The starting design was a minibinder whose helices lay against a helical face of an HPt domain-containing protein from Sphingomonadaceae.

Target sequence: MSGPDQKMEMLRERFHRRAASDRAEMVVALRQGDLPQLLRLAHGLAGIAAIFGYREVSVRASALEDGIERELDGTALADLGGALIAALDEVGGSSCDRRT

Starting binder sequence: MDEDIIELFIAAIKELAKGSSPDSAIEALFQYAVAMAKEMSKEDGLSMKKSLIYYRDGIRELFIEDFEEEGEDSLIEKVLEKYDKFWNKVLNQ

Structure prediction before any mutation:
């Protein structure tokens, strides 16, 4: 069994990899208009990001989920998706590393 | 604040690995999720119920991922059964 500090770091690293993977999948899903995939990604991120302390990601993921459920048009969904993607960039350490 | 819920999750995994009942751990995680959901409601306007659902599903996913890594398929089924029953009760009442 791993120690608590090592397990904590493993869970954080797993989340960071998931955030990067979800971002990439979300870009593709937005381009393709794949609403079921966008919904699945948004719902999952709303929960897991909040658990790891990324409230902005959680809030924007929730907004995208709501938009999909309310059947907003493609322009509105692209705006919501773009806002979520921008928040995900803060997690993955892309061009701005403010998570730490 | 965010380290507290992950620490509770890690403590829960340790207790479950010893064969302890998940009831106490599930309730502790729920109470923490309530506290965090209240904070999000104040800061970001998310409803309490919506936030709790996100925590329910997020923590559930963490359990699944952790048990898949450890290869404990029978333990995960027991834990998730109690987890879902508890959460269904508290969200519907």
């Amino acid at each position: 069994m791993s120690g608590p500090d090592q397990k904590m770091e493993m869970l954080r690293e797993r989340f960071h990899r998931r955030a990067a993977s979800d971002r990439a999948e979300m870009v593709v899903a937005l381009r393709q208009g794949d609403l079921p995939q966008l919904l699945r990604l948004a719902h999952g991120l709303a929960g897991i990001a909040a658990i790891f302390g990324y409230r902005e990601v959680s809030v924007r993921a929730s907004a995208l989920e709501d938009g999909i459920e309310r059947e907003l048009d493609g322009t509105a969904l692209a705006d919501l998706g773009g806002a979520l993607i921008a928040a995900l960039d803060e997690v993955g350490g892309s061009s701005c590393d403010r998570r730490t | 604040m965010d380290e507290d819920i992950i620490e509770l999750f890690i403590a829960a995994i340790k207790e479950l690995a010893k064969g302890s009942s998940p009831d106490s751990a599930i309730e502790a995680l729920f109470q923490y999720a309530v506290a965090m959901a209240k904070e999000m409601s104040k800061e970001d306007g998310l409803s309490m119920k919506k936030s709790l659902i996100y925590y329910r599903d997020g923590i559930r996913e963490l359990f699944i991922e952790d048990f898949e890594e450890e290869g404990e398929d029978s333990l995960i089924e027991k834990v998730l059964e109690k987890y879902d029953k508890f959460w269904n009760k508290v969200l519907n009442q």

The binder's first and third helices covered a nonpolar patch formed by target M8, L11, I48, I51 and F52. Acidic residues on the third helix paired with target K7, R14 and R18, while the second helix reached target R55 and V59. All structures and binding effects described here came from computation rather than measurement. Each candidate was made from, and compared with, the best design so far, called the reference.

## Candidate 1: Y32F

Binder Y32, in the second helix, had no steady contact with the target. With Y32F, the modelled complex seemed far more loosely bound, and the starting design remained the reference. F32 found no lasting partner either, and binder I5 lost target I51. The missing hydroxyl may have helped position the helices, but the contacts did not explain so large a loss.

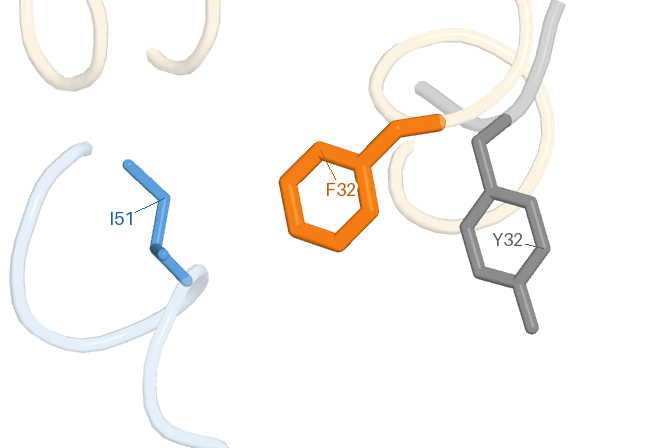
Y32F near target I51, with the old side chain gray, the new one orange and the target's residues blue. These views use one predicted model apiece and draw its polar contacts as dashes; only those that persist from model to model count as bonds in the text.

## Candidate 2: M40Y and Y55L

Binder M40, in the second helix, only grazed target A50, R55, S58 and V59, while binder Y55, in the third, rested against target A50 and I51. With M40Y and Y55L made, the binder was predicted to bind better, and this became the reference. Y40 settled against the residues methionine had grazed, L55 made only light contact, and binder M36 reached target A50. The broad ring probably filled its site more fully, although the pairing left each mutation's share unknown.

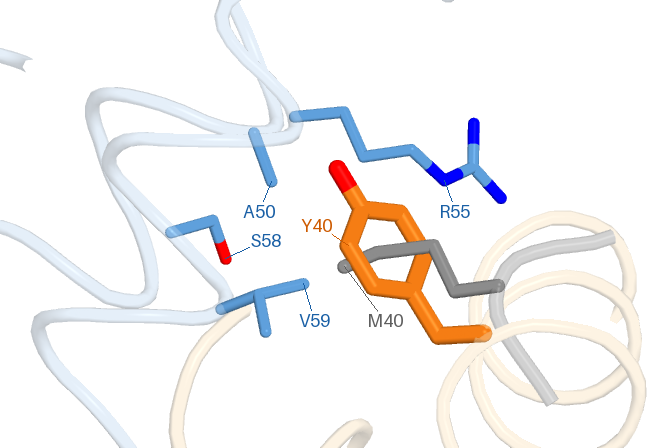
M40Y beside target A50, R55, S58 and V59.

## Candidate 3: Y54K and E61W

In the third helix, binder Y54 lay against target H43, A46, S62 and E65, hydrogen-bonding to the last two, and binder E61 formed a salt bridge with target R18. The Y54K and E61W mutations severely compromised predicted affinity and were dropped. K54 kept target A46 and paired with target E65, W61 leaned on target R18 and I48, and the first helix lost nonpolar contacts. Losing either the ring or the acid could have been responsible.

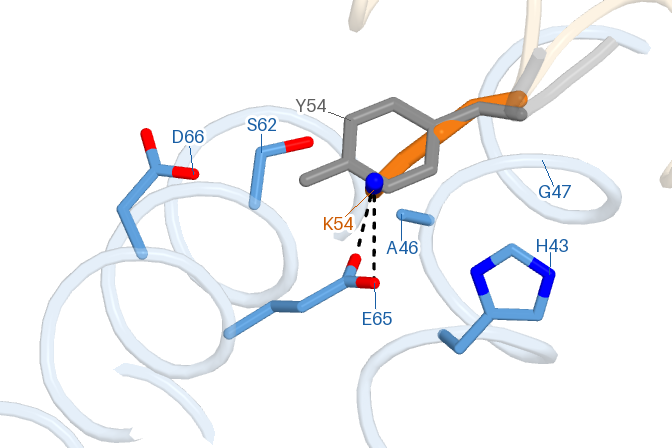
Y54K among target H43, A46, G47, S62, E65 and D66.

## Candidate 4: L55Q

Binder L55 brushed target G47, A50 and I51. With L55Q, the modelled complex seemed more loosely bound, so leucine stayed. Glutamine brushed the same residues. This surface offers an amide few hydrogen-bonding partners, which may explain the preference for leucine even at light contact.

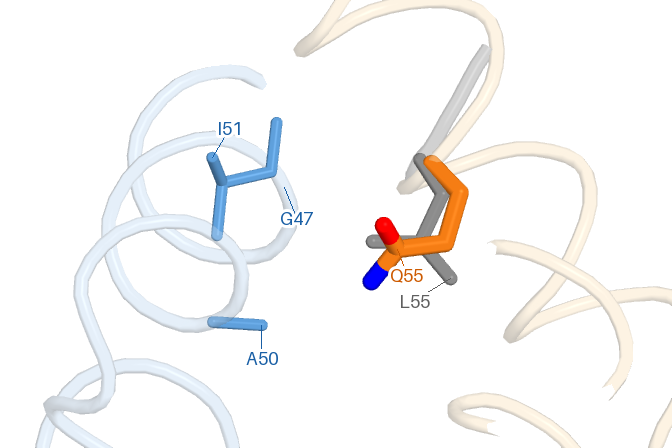
L55Q facing target G47, A50 and I51.

## Candidate 5: Y40S and L55R

Binder Y40 covered target A50, R55, S58 and V59, next to the patch that binder L55 brushed. With Y40S and L55R made, the binder was predicted to bind far worse, and neither was kept. Serine made no steady contact, and arginine only skimmed target A50 and I51. Binder M36 lost target A50, and binder E39 lost its salt bridge to target R55. Removing the ring and placing a charge over nonpolar surface were both plausible causes.

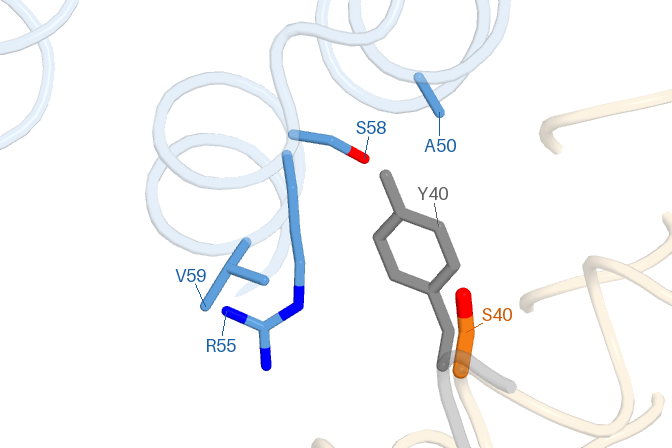
Y40S beside target A50, R55, S58 and V59.

## Candidate 6: D57S and E65A

On the third helix, binder D57 hydrogen-bonded to target H43, while binder E65 lay against target R14 and formed a salt bridge with R18. The D57S and E65A mutations sharply compromised predicted affinity and were discarded. The model could not place this binder reliably, so its new contacts were unknown. The acids may have helped fix its orientation, but their roles could not be separated.

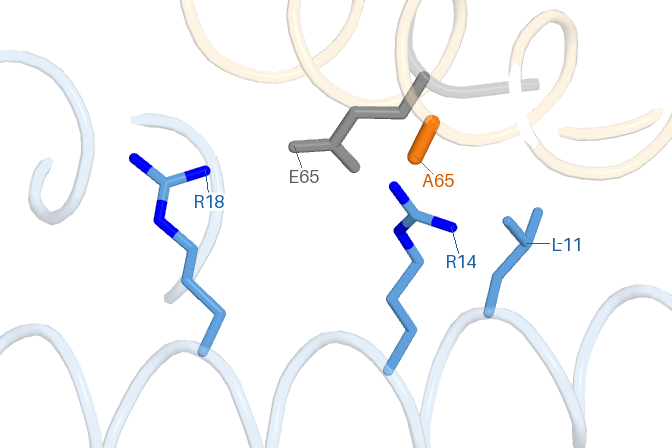
E65A near target L11, R14 and R18.

## Candidate 7: E39L and L62V

Binder E39, in the second helix, formed a salt bridge with target R55, and binder L62, in the third, nestled against target I48, I51 and F52. With E39L and L62V, the modelled complex seemed much more loosely bound, and the reference stood. L39 had no steady partner. V62 touched target L11 and F52 but no longer I48 or I51, and the first helix's contacts shifted. The shorter valine may have underfilled the patch, though the lost charge could also have mattered.

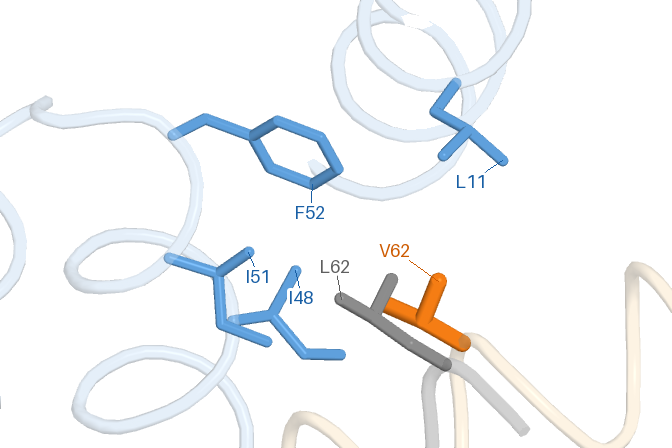
L62V among target L11, I48, I51 and F52.

## Candidate 8: M1S

Binder M1, at the amino terminus, had no lasting contact with the target. With M1S made, the binder was predicted to bind better, and this became the reference. Serine also stayed clear of the target, and binder E39 no longer rested against target R55. Serine can cap the start of a helix, but the contacts offered no explanation for the gain.

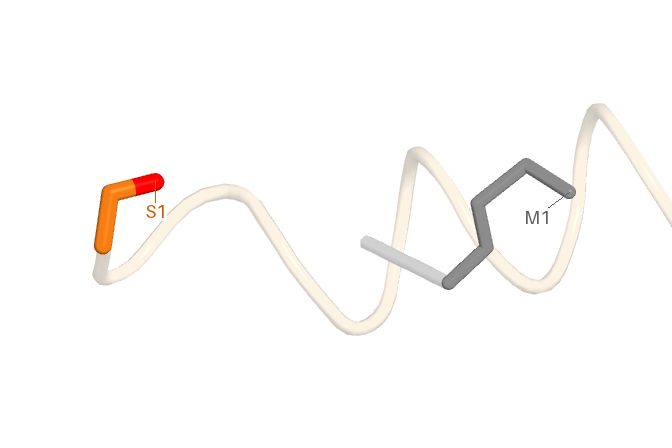
M1S, with the old binder laid onto the new pose and no target residue close enough to draw.

## Candidate 9: Y32F and E43D

Neither Y32 nor E43, both in the binder's second helix, touched the target steadily. The Y32F and E43D mutations greatly compromised predicted affinity and were set aside. F32 now met target I51 and D43 paired with target R55, but binder I5, E7 and F9 lost their respective contacts with target I51, M8 and L11. Since Y32F had fared similarly alone, it was the likelier cause, perhaps by unsettling the first helix.

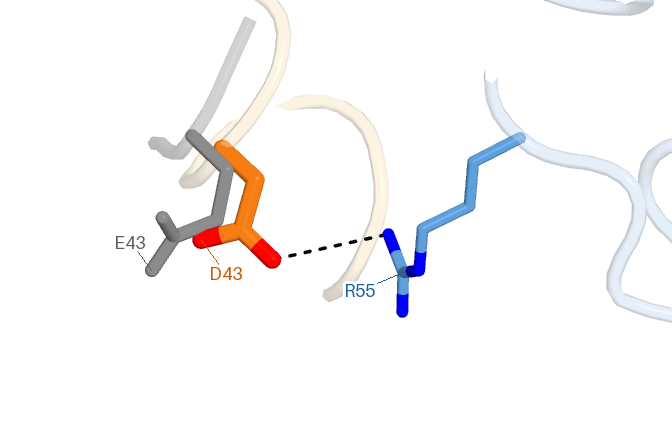
E43D beside target R55.

## Candidate 10: Y54H

Binder Y54 lay against target H43, A46, S62 and E65, with a hydrogen bond to S62. With Y54H, the modelled complex seemed about as tightly bound, and the reference kept its tyrosine. Histidine touched the same residues and hydrogen-bonded to target E65 instead. Either ring, flat and able to donate a hydrogen bond, apparently suited this partly polar site.

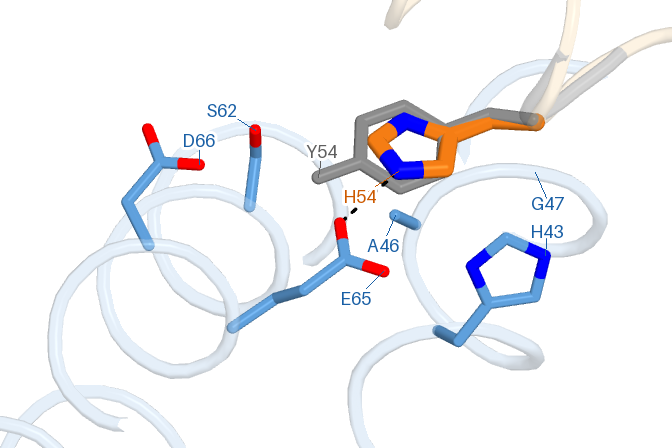
Y54H among target H43, A46, G47, S62, E65 and D66.

## Candidate 11: L62F

Binder L62 sat against target I48, I51 and F52. With L62F made, the binder was predicted to bind far worse, so leucine was retained. Phenylalanine reached target L11 but left I51. Binder I6 lost target I51, binder F9 lost target L11, and binder E65 lost its salt bridge to target R14. Together with the valine variant, this suggested a site that required leucine's shape as well as its nonpolar character.

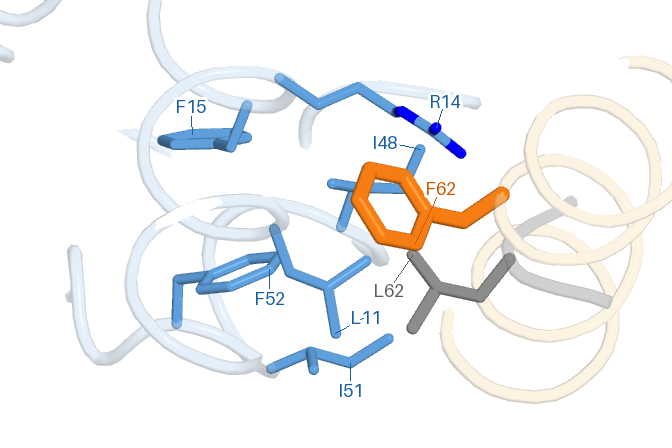
L62F among target L11, R14, F15, I48, I51 and F52.

## Candidate 12: E43D and Y54H

Binder E43 had no steady partner, while binder Y54 occupied its site between target H43, A46, S62 and E65. The E43D and Y54H mutations largely spared predicted affinity, and the reference was unchanged. D43 formed a salt bridge with target R55, H54 hydrogen-bonded to target E65, and binder L46 lost target S62. The added ion pair brought no evident benefit, perhaps because water competed for these charges.

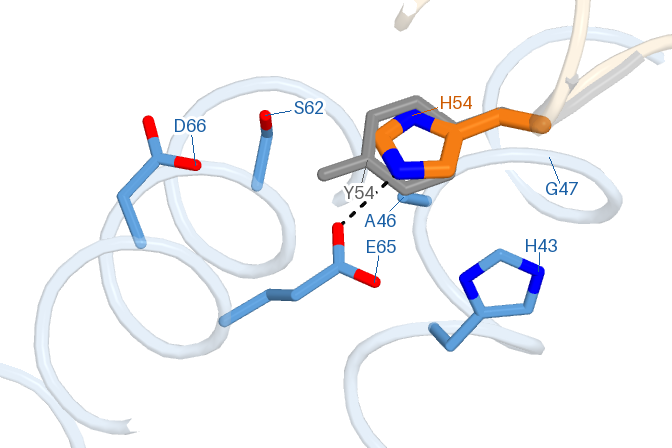
Y54H, from the double mutant, among target H43, A46, G47, S62, E65 and D66.

## Candidate 13: Y40E

Binder Y40 spanned target A50, R55, S58 and V59. With Y40E, the modelled complex seemed more loosely bound, and tyrosine stayed. Glutamate only grazed target R55, which paired with binder E43, and binder L62 lost target I48. This single mutation supported what methionine and serine had suggested: the site seemed to reward broad coverage, which a complementary charge did not replace.

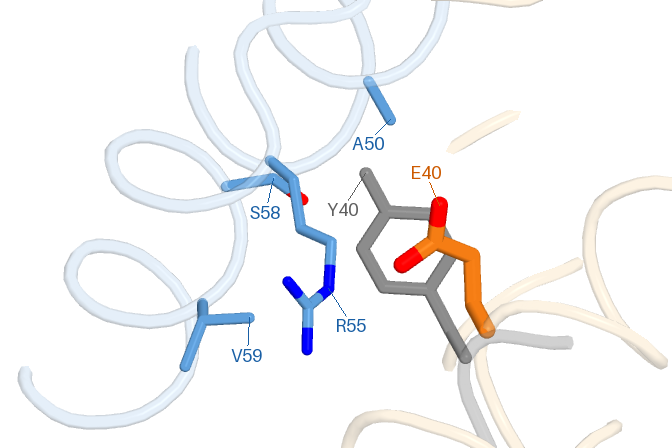
Y40E beside target A50, R55, S58 and V59.

## Candidate 14: D44T

Binder D44, at the end of the second helix, formed a salt bridge with target R55 and touched target V59. With D44T made, the binder was predicted to bind much worse, and aspartate was kept. Threonine still touched V59 but could not form the ion pair. Binder Y40 lost target R55, and binder M36 lost target A50. The aspartate may have held the arginine in place against the tyrosine ring.

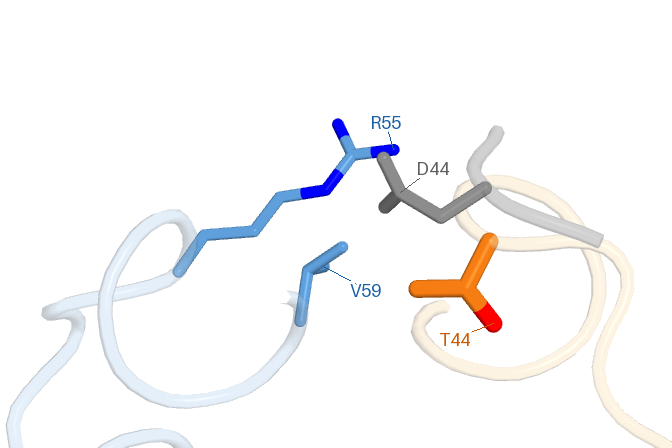
D44T beside target R55 and V59.

## Candidate 15: E69I

Binder E69, late in the third helix, formed a salt bridge with target R14. The E69I mutation heavily compromised predicted affinity and was not carried forward. Isoleucine touched target M10 instead, and binder I59 gained target I51. These nonpolar contacts apparently could not make up for removing an acid from a strongly basic stretch of the target.

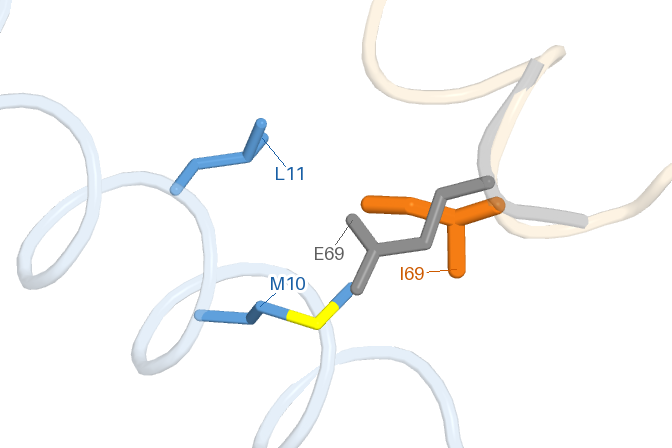
E69I near target M10 and L11, with the old binder laid onto the new pose.

## Candidate 16: A11V

Binder A11, in the first helix, made no steady contact with the target. With A11V, the modelled complex seemed about as tightly bound, and the reference was retained. Valine made none either, so there was probably room for its extra bulk outside the interface.

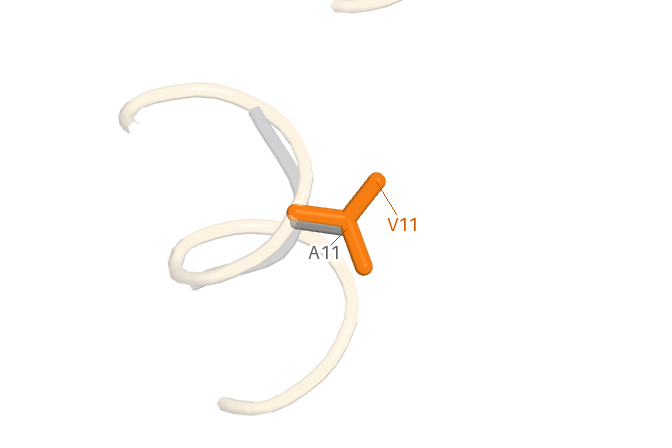
A11V, with no target residue close enough to draw.

## The final design

The best design was candidate 8, carrying M1S, M40Y and Y55L. It was predicted to bind better than the starting design, with a confidently modelled interface.

Final binder sequence: SDEDIIELFIAAIKELAKGSSPDSAIEALFQYAVAMAKEYSKEDGLSMKKSLIYLRDGIRELFIEDFEEEGEDSLIEKVLEKYDKFWNKVLNQ

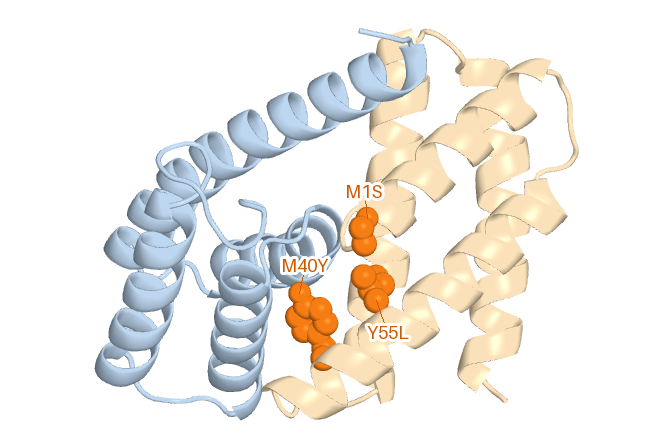
The final complex, with the target pale blue, the binder pale orange and the side chains that differ from the start as orange spheres.

The predictions favored close nonpolar coverage of target M8, L11, I48, I51 and F52, supplied by binder I5, I6, F9, I10 and L62. Leucine suited binder position 62, where phenylalanine and, in a double mutant, valine fared poorly. Elsewhere on the binder, they favored tyrosine at 40 over target A50, R55, S58 and V59, a nonpolar residue at 55, and tyrosine or histidine at 54 beside target H43 and E65.

Around this core, they favored binder D44 against target R55 and binder E69 against target R14. Binder D57, E61 and E65, facing target H43, R14 and R18, also appeared worth keeping, although each was changed only alongside another mutation. The changes to avoid were neutralizing these acids, putting small or charged residues at binder position 40 or polar ones at 55, and removing the hydroxyl of binder Y32, which mattered in the predictions despite making no steady contact with the target.